The target is the Bet v I/Major latex protein domain-containing protein from Hevea brasiliensis.

Target sequence: MAFVTATAGVQVLIKSLPDTFWTKIQDSANSFPEAAPNLYSSIAVSGTGYAKSSMAQILRISKTRLSLSLKNSRGKLAYTVTDGDILQKYKVKTFQAEIIYPNTGKWVEWIWTYNYLPEDKTRILELDEEIAVITVKTLAKLDSYIQNKLT

Starting minibinder: MTTTTETTLELESPGPPGALRMTLTQRRTEDDGDETVTKTARFEADPPTDATNDELADLAESLIRRGFAKLAAQ

Computed backbone of the complex, before any changes:
């Protein structure tokens, strides 16, 4: 009985200028609830580079805690999920993720990696799908939020 | 006996004019067999010109869910 590694990610093409978008990513504790209030009720930052957040209605009653590291990343915001429904409901370990600065062509990448037991395979398909929906909607709503403020 | 799964989703959000396009790729690799299986689903939609940001986000969600359903059926 051995853990299986899963890696997933989304790449979203943005219309905003990369530096403007990245400033909002780095301020996600404020910008995410502002741009996507139906996805995030609040995000709290604790310690040096770790944040905790509650995800609201789109995940229904799910809560996701985010720990963000900002110390050594010029183009990357990394976090580890340390508690909450994502670990318990999906029975995963070592959930880690990164949001990566827009590169060539204005693509923003958001990737995550976790370990799970093979008997939980059906739950893992649900996990990747739900995270993909939330991450894509977050990036798209943030991009639209920035564009509407500039108008 | 060790399996690695990599799932990648690319979404081109539409700029006016343009289609919303989604490509979902899943690659499974087994260490003991040196085998790799790749599955791909691709969907697109033409949003209305007057679609709101919420409507575009919901359309993107629908493409994502169709993609995962297709990979699960394979």
């Amino acid at each position: 009985m051995a853990f299986v590694t899963a890696t997933a990610g989304v790449q979203v093409l943005i219309k905003s200028l990369p530096d403007t978008f990245w400033t909002k990513i780095q301020d996600s504790a404020n910008s995410f609830p502002e741009a996507a209030p139906n996805l995030y009720s609040s995000i709290a930052v604790s310690g040096t580079g770790y944040a905790k957040s509650s995800m609201a209605q789109i995940l229904r009653i799910s809560k996701t805690r985010l720990s963000l590291s900002l110390k050594n990343s010029r183009g990357k915001l990394a976090y580890t999920v340390t508690d909450g429904d994502i670990l318990q409901k999906y029975k995963v370990k070592t959930f880690q993720a990164e949001i990566i600065y827009p590169n060539t062509g204005k693509w923003v990448e958001w990737i995550w990696t976790y370990n799970y037991l093979p008997e939980d395979k059906t739950r893992i398909l649900e996990l990747d799908e739900e995270i993909a929906v939330i991450t894509v909607k977050t990036l798209a709503k943030l991009d639209s939020y920035i564009q509407n403020k500039l108008t | 006996m060790t399996t690695t799964t990599e799932t990648t989703l690319e979404l081109e959000s539409p700029g006016p004019p343009g289609a919303l396009r989604m490509t979902l790729t899943q690659r499974r690799t087994e260490d003991d067999g040196d085998e790799t299986v790749t599955k791909t689903a691709r969907f697109e939609a033409d949003p209305p010109t007057d679609a709101t940001n919420d409507e575009l986000a919901d359309l993107a969600e629908s493409l994502i869910r169709r993609g995962f359903a297709k990979l699960a059926a394979q």

All structures and binding effects here are predicted by computation, not measured.

Predicted affinity following the binder swaps L9F, E12D and E61N turns out far lower than at the start. Binder L9 pairs its backbone with the target's G9 and Q11, E12 rests against the target's L13 and W107, and E61 forms a salt bridge with the target's K137. Asparagine cannot supply that charge, but without a reliable model of the new complex, the cause stays open.

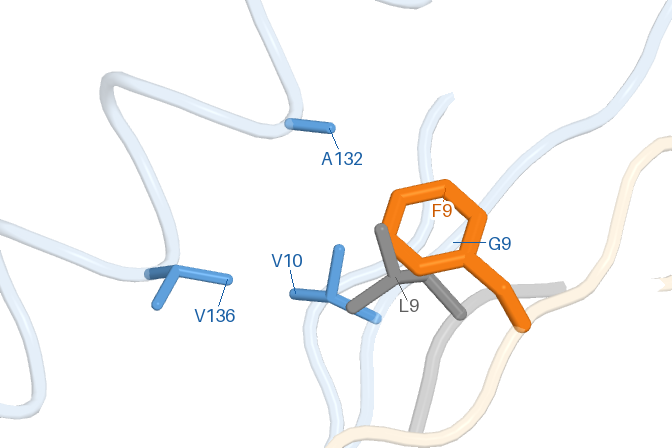
L9F near target G9, V10, A132 and V136, with the old side chain gray, the new one orange and target residues blue. Only one of the repeated predictions is pictured each time, with dashes for its possible hydrogen bonds; the text counts only contacts that most of the models share.

Next come E10Q, L11F and P14I. This design is predicted to bind more strongly than the start and becomes the best design so far. The binder's first strand slides two residues along the target's strand, so binder T3 now pairs with target T7 and hydrogen-bonds to Y116. Residue 10 moves from target Q11 to W107, F11 only grazes target L13, and I14 has no lasting contact. The new register may explain the gain, though no single swap can be credited.

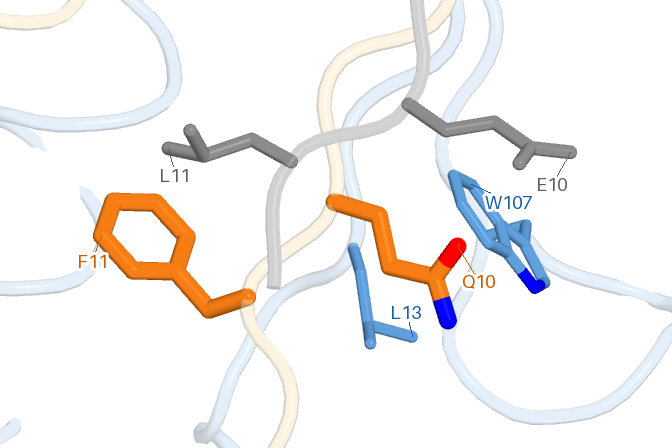
L11F and E10Q near target L13 and W107, with the old binder overlaid on the new pose.

Given L9Q, R28Y and A57P, the model expects greatly diminished binding. The pose changes: binder residue 9 leaves target Q11 and L13 to pair with T7 and G9. Y28 loses the arginine's salt bridge to target D128 and its contact with L125. P57 touches more of the target, but proline lacks the backbone NH that a helix relies on.

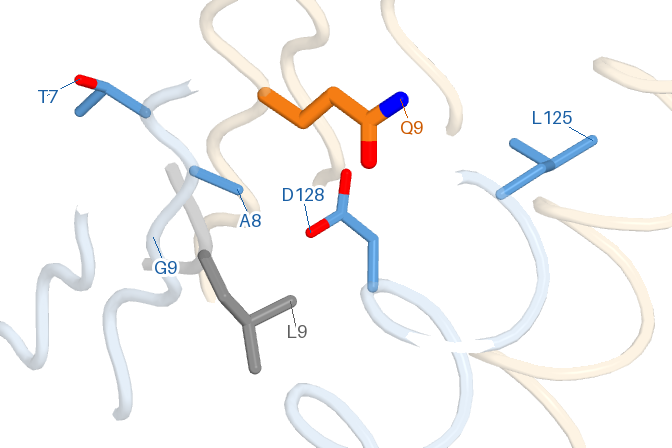
L9Q near target T7, G9 and D128, with the old binder overlaid on the new pose.

The binder bearing D54G, A57K and F68L is predicted to stick far worse than the best design so far. No dependable pose emerges, so the reasons are inferred. Glycine removes the salt bridge to target K141, lysine puts a positive charge beside target K137, and leucine offers less surface than the ring that covers target L125, D128, E129 and A132.

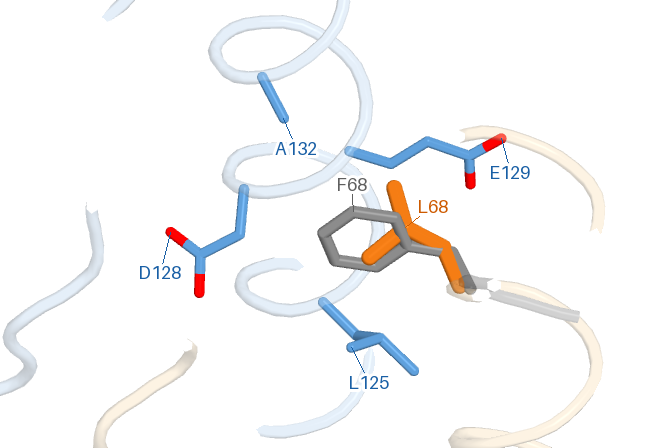
F68L, placed on the earlier pose, near target L125, D128, E129 and A132.

Computed affinity following Q10E, Q26E and K70L comes out far lower. Binder E10 still touches target W107, E26 only brushes L125, and position 70 stays off the interface. However, the strand slips back toward its starting register, and binder T3 loses its bonds to target T7 and Y116.

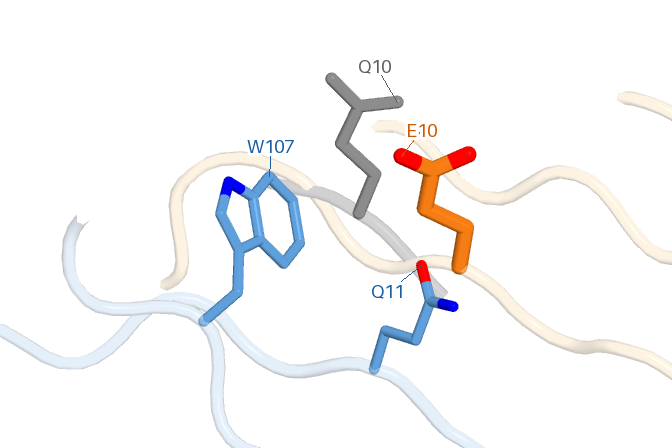
Q10E near target Q11 and W107, with the old binder overlaid on the new pose.

With T3I, T8L and I64M, the design is predicted to bind more weakly. Binder I3 still lies against target Y116 and L8 against Q11, but neither has the hydroxyl that hydrogen-bonded to those residues, which may be the cost. M64 touches the same target patch as isoleucine: A132, V133 and V136.

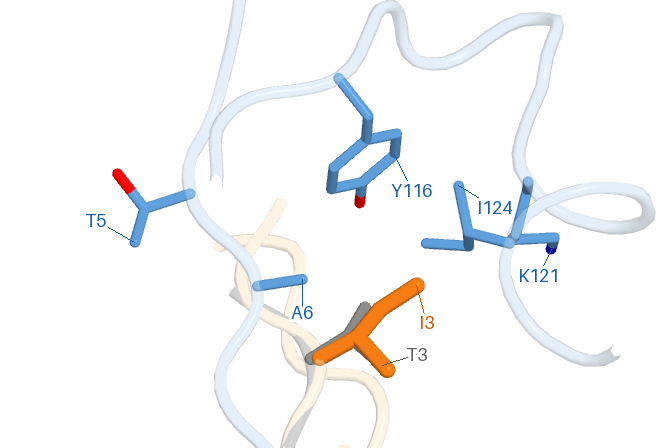
T3I near target T5, A6, Y116 and K121.

Given A57K, E61Q and R65I, the model expects much weaker binding. It cannot place the binder with any certainty. The swaps remove the charges that pair binder E61 with target K137 and binder R65 with target E129 and E130, and again put lysine near K137. The helix probably depends on matching these charges.

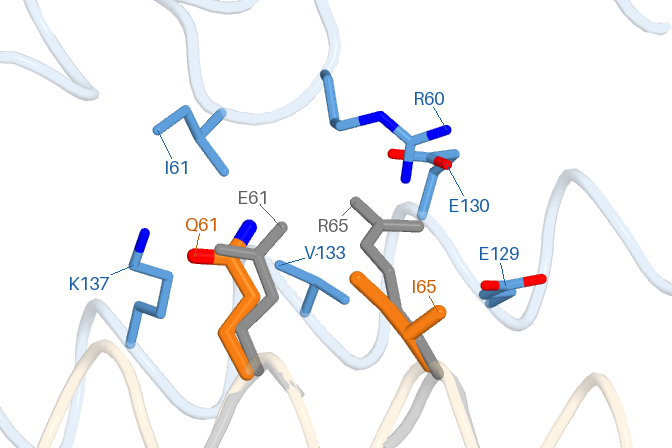
E61Q and R65I, placed on the earlier pose, near target E129, E130, V133 and K137.

The binder carrying M1Q, E61R and A72S sticks far worse in the prediction. Binder R61 keeps the contact with target V133, but a positive side chain cannot form the salt bridge to K137. Binder R28 also loses target L125 and D128. Q1 settles against target V4 and S72 still just skims L125, so the charge reversal is the likeliest cause.

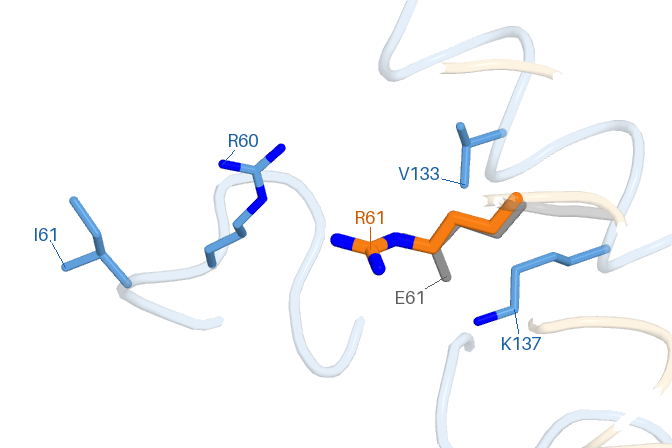
E61R near target V133 and K137.

Predicted affinity after L20M, E30Q and A60S is far lower. Binder Q30 gives up the glutamate's salt bridge to target K121, while positions 20 and 60 hardly engage the target before or after. Elsewhere, binder T8 loses its hydrogen bond to target Q11, and F68 loses L125. These changes don't clearly explain so large a drop.

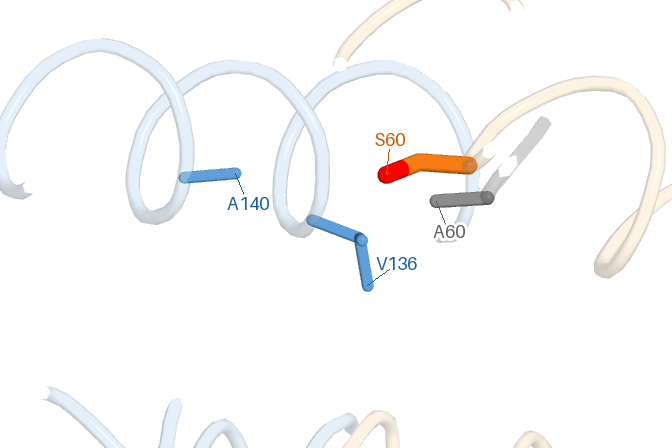
A60S near target V136 and A140.

The design with E61L, R65K and F68M is computed to bind far more weakly. There is no trustworthy pose to inspect. Leucine cannot pair with target K137, lysine keeps the charge facing target E129 and E130 but lacks arginine's broad hydrogen-bonding group, and methionine replaces a flat ring with a flexible chain. Any of these could matter.

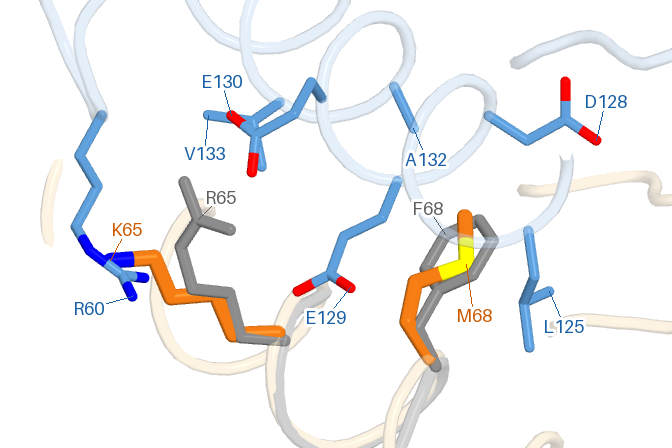
F68M and R65K, placed on the earlier pose, near target L125, D128, E129 and E130.

Given Q10E, T29V and K70L, the model expects diminished binding. Binder positions 29 and 70 stay clear of the target, and E10 touches target Q11 as well as W107. Once more the strand slides toward the starting register, costing binder T3 its backbone pairing and its hydrogen bond to target Y116.

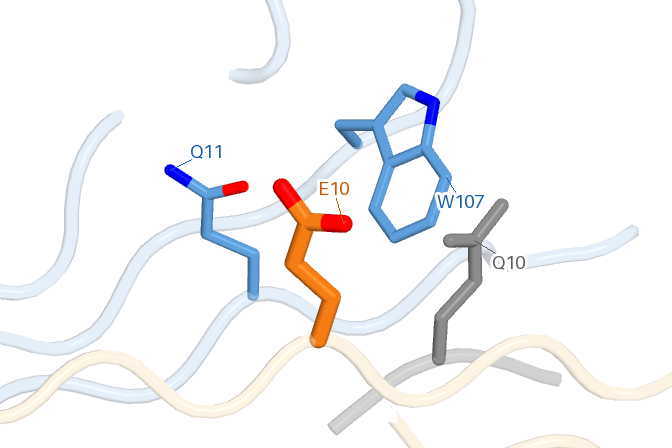
Q10E beside target Q11 and W107, with the old binder overlaid on the new pose.

The binder bearing T2V, T3R and Q10E is expected to stick worse than the best design so far. Binder V2 has no lasting contact, R3 loses the threonine's strand pairing and its bond to target Y116, and E10 trades target W107 for Q11. The strand has now slipped with Q10E in differing combinations, suggesting that glutamate here favors the starting register.

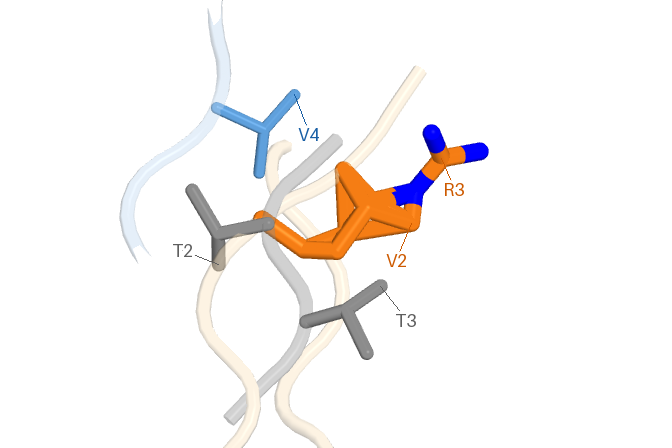
T3R and T2V near target V4, with the old binder overlaid on the new pose.

Modelled affinity following T4H, Q10M and R65A turns out far lower. Binder H4 gains a hydrogen bond to target T7, and M10 keeps the contact with W107. A65, though, is too short to lie against target V133 and has no charge to pair with E129 and E130, which probably outweighs the new bond.

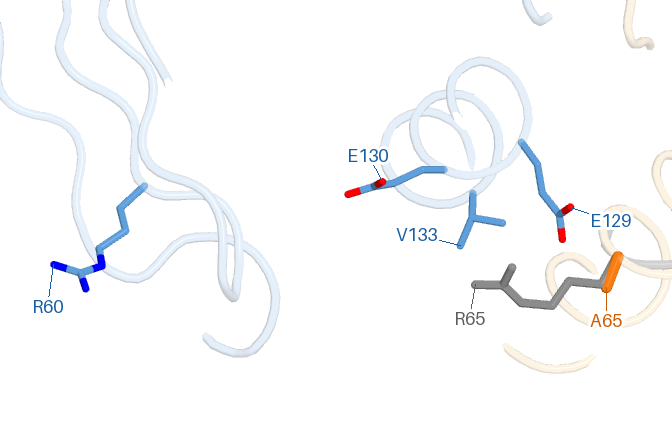
R65A near target E129, E130 and V133.

Next are F11L, E30V and I64V. This design is predicted to bind more strongly and becomes the best design so far. Binder L11 grazes target L13 just as phenylalanine did, V30 drops the salt bridge to K121, and the smaller V64 keeps A132 and V133 but loses V136. Binder M1 now rests against target V4. The contacts don't readily explain the gain, but they suggest that neither F11 nor the K121 bridge is essential.

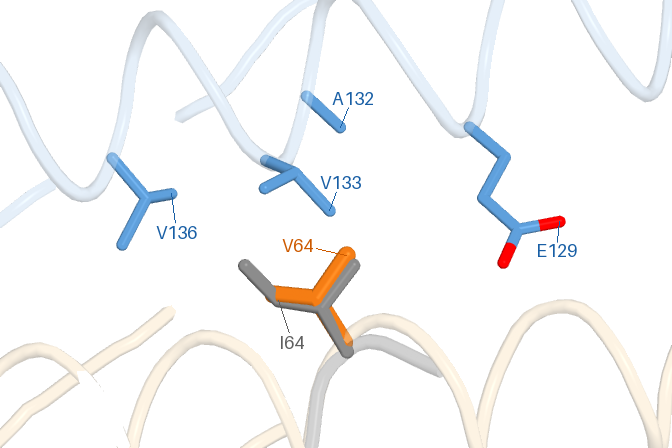
I64V near target A132, V133 and V136.

Given R28N, E61Q and A72L, the model expects greatly reduced binding. Binder Q61 still touches target V133 and K137, but a neutral hydrogen bond replaces the salt bridge. N28 loses target L125 and D128, F68 also loses L125, and L72 merely skims it. The missing charge pairs are the likely problem.

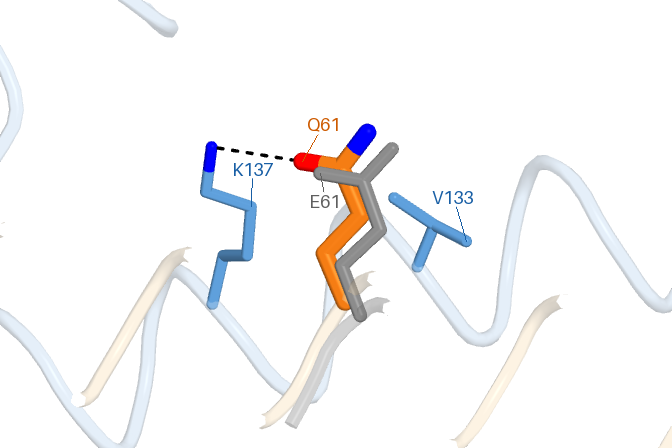
E61Q near target V133 and K137.

The binder with T5V, L11F and A57V is predicted to stick worse than the best design so far. Binder V5 keeps its backbone pairing with target T7 and G9 but loses the threonine's contact with A8, and binder T3 loses A6 and its hydrogen bond to Y116. F11 still only grazes target L13. V57 adds contact with target K137 and A140, apparently without compensating.

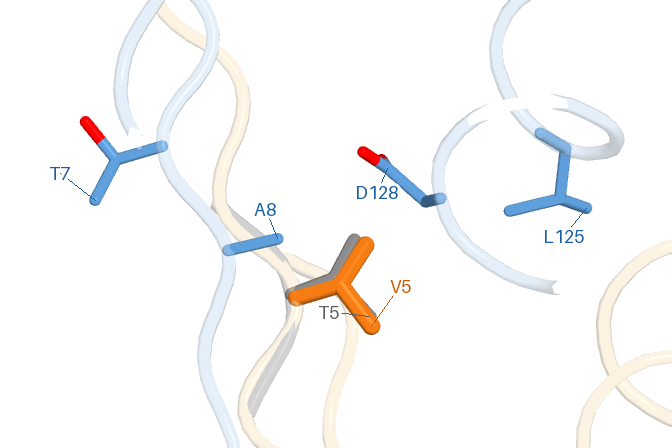
T5V near target T7, A8, L125 and D128.

Predicted affinity following T5V, L11F and L24V comes out lower. Binder position 24 stays off the interface. The same contacts with target A6, A8 and Y116 disappear, along with binder R28's salt bridge to D128. Since an earlier F11 design kept the A8 and Y116 contacts, T5V is the stronger suspect, though it is never tested alone.

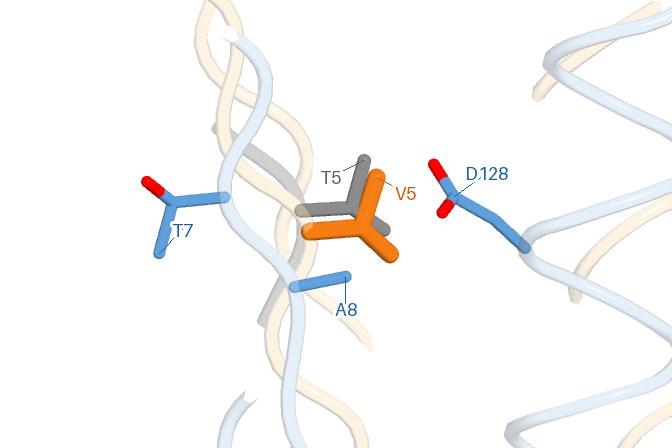
T5V near target T7, A8 and D128.

The best design overall carries E10Q, P14I, E30V and I64V, and is predicted to bind far better than the start.

Final sequence: MTTTTETTLQLESIGPPGALRMTLTQRRTVDDGDETVTKTARFEADPPTDATNDELADLAESLVRRGFAKLAAQ

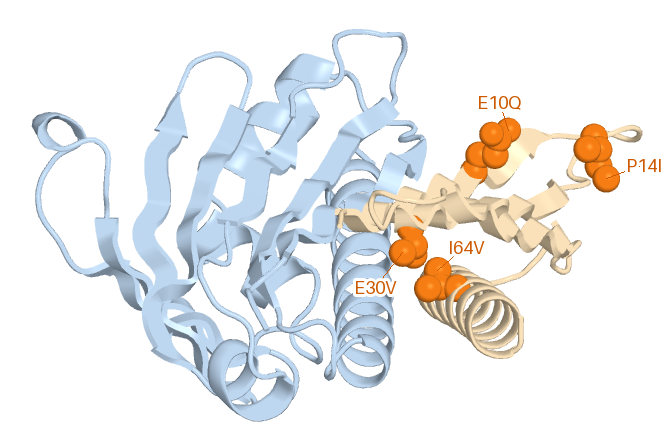
The final complex, target pale blue and binder pale orange, with side chains that differ from the start as orange spheres.

The predictions favor a binder that pairs a strand with target residues T5 to L13, through binder positions 3, 5, 7 and 9. They prefer threonine at 3, whose hydroxyl reaches target Y116, probably threonine at 5 against target A8, and glutamine at 10 against target W107.

On the binder's helix, they favor acidic D54 facing target K141, acidic D58 and E61 facing K137, and R65 facing E129 and E130. Binder V64 supplies a modest hydrophobic side chain against target A132 and V133, and the F68 ring covers L125, D128, E129 and A132. From the second strand, binder R28 pairs with target D128.

Since the swaps come in groups, the cautions are inferences too. The predictions argue against removing or reversing the charge at binder position 61, replacing R28, R65 or F68, putting lysine or proline at 57, and returning glutamate to position 10.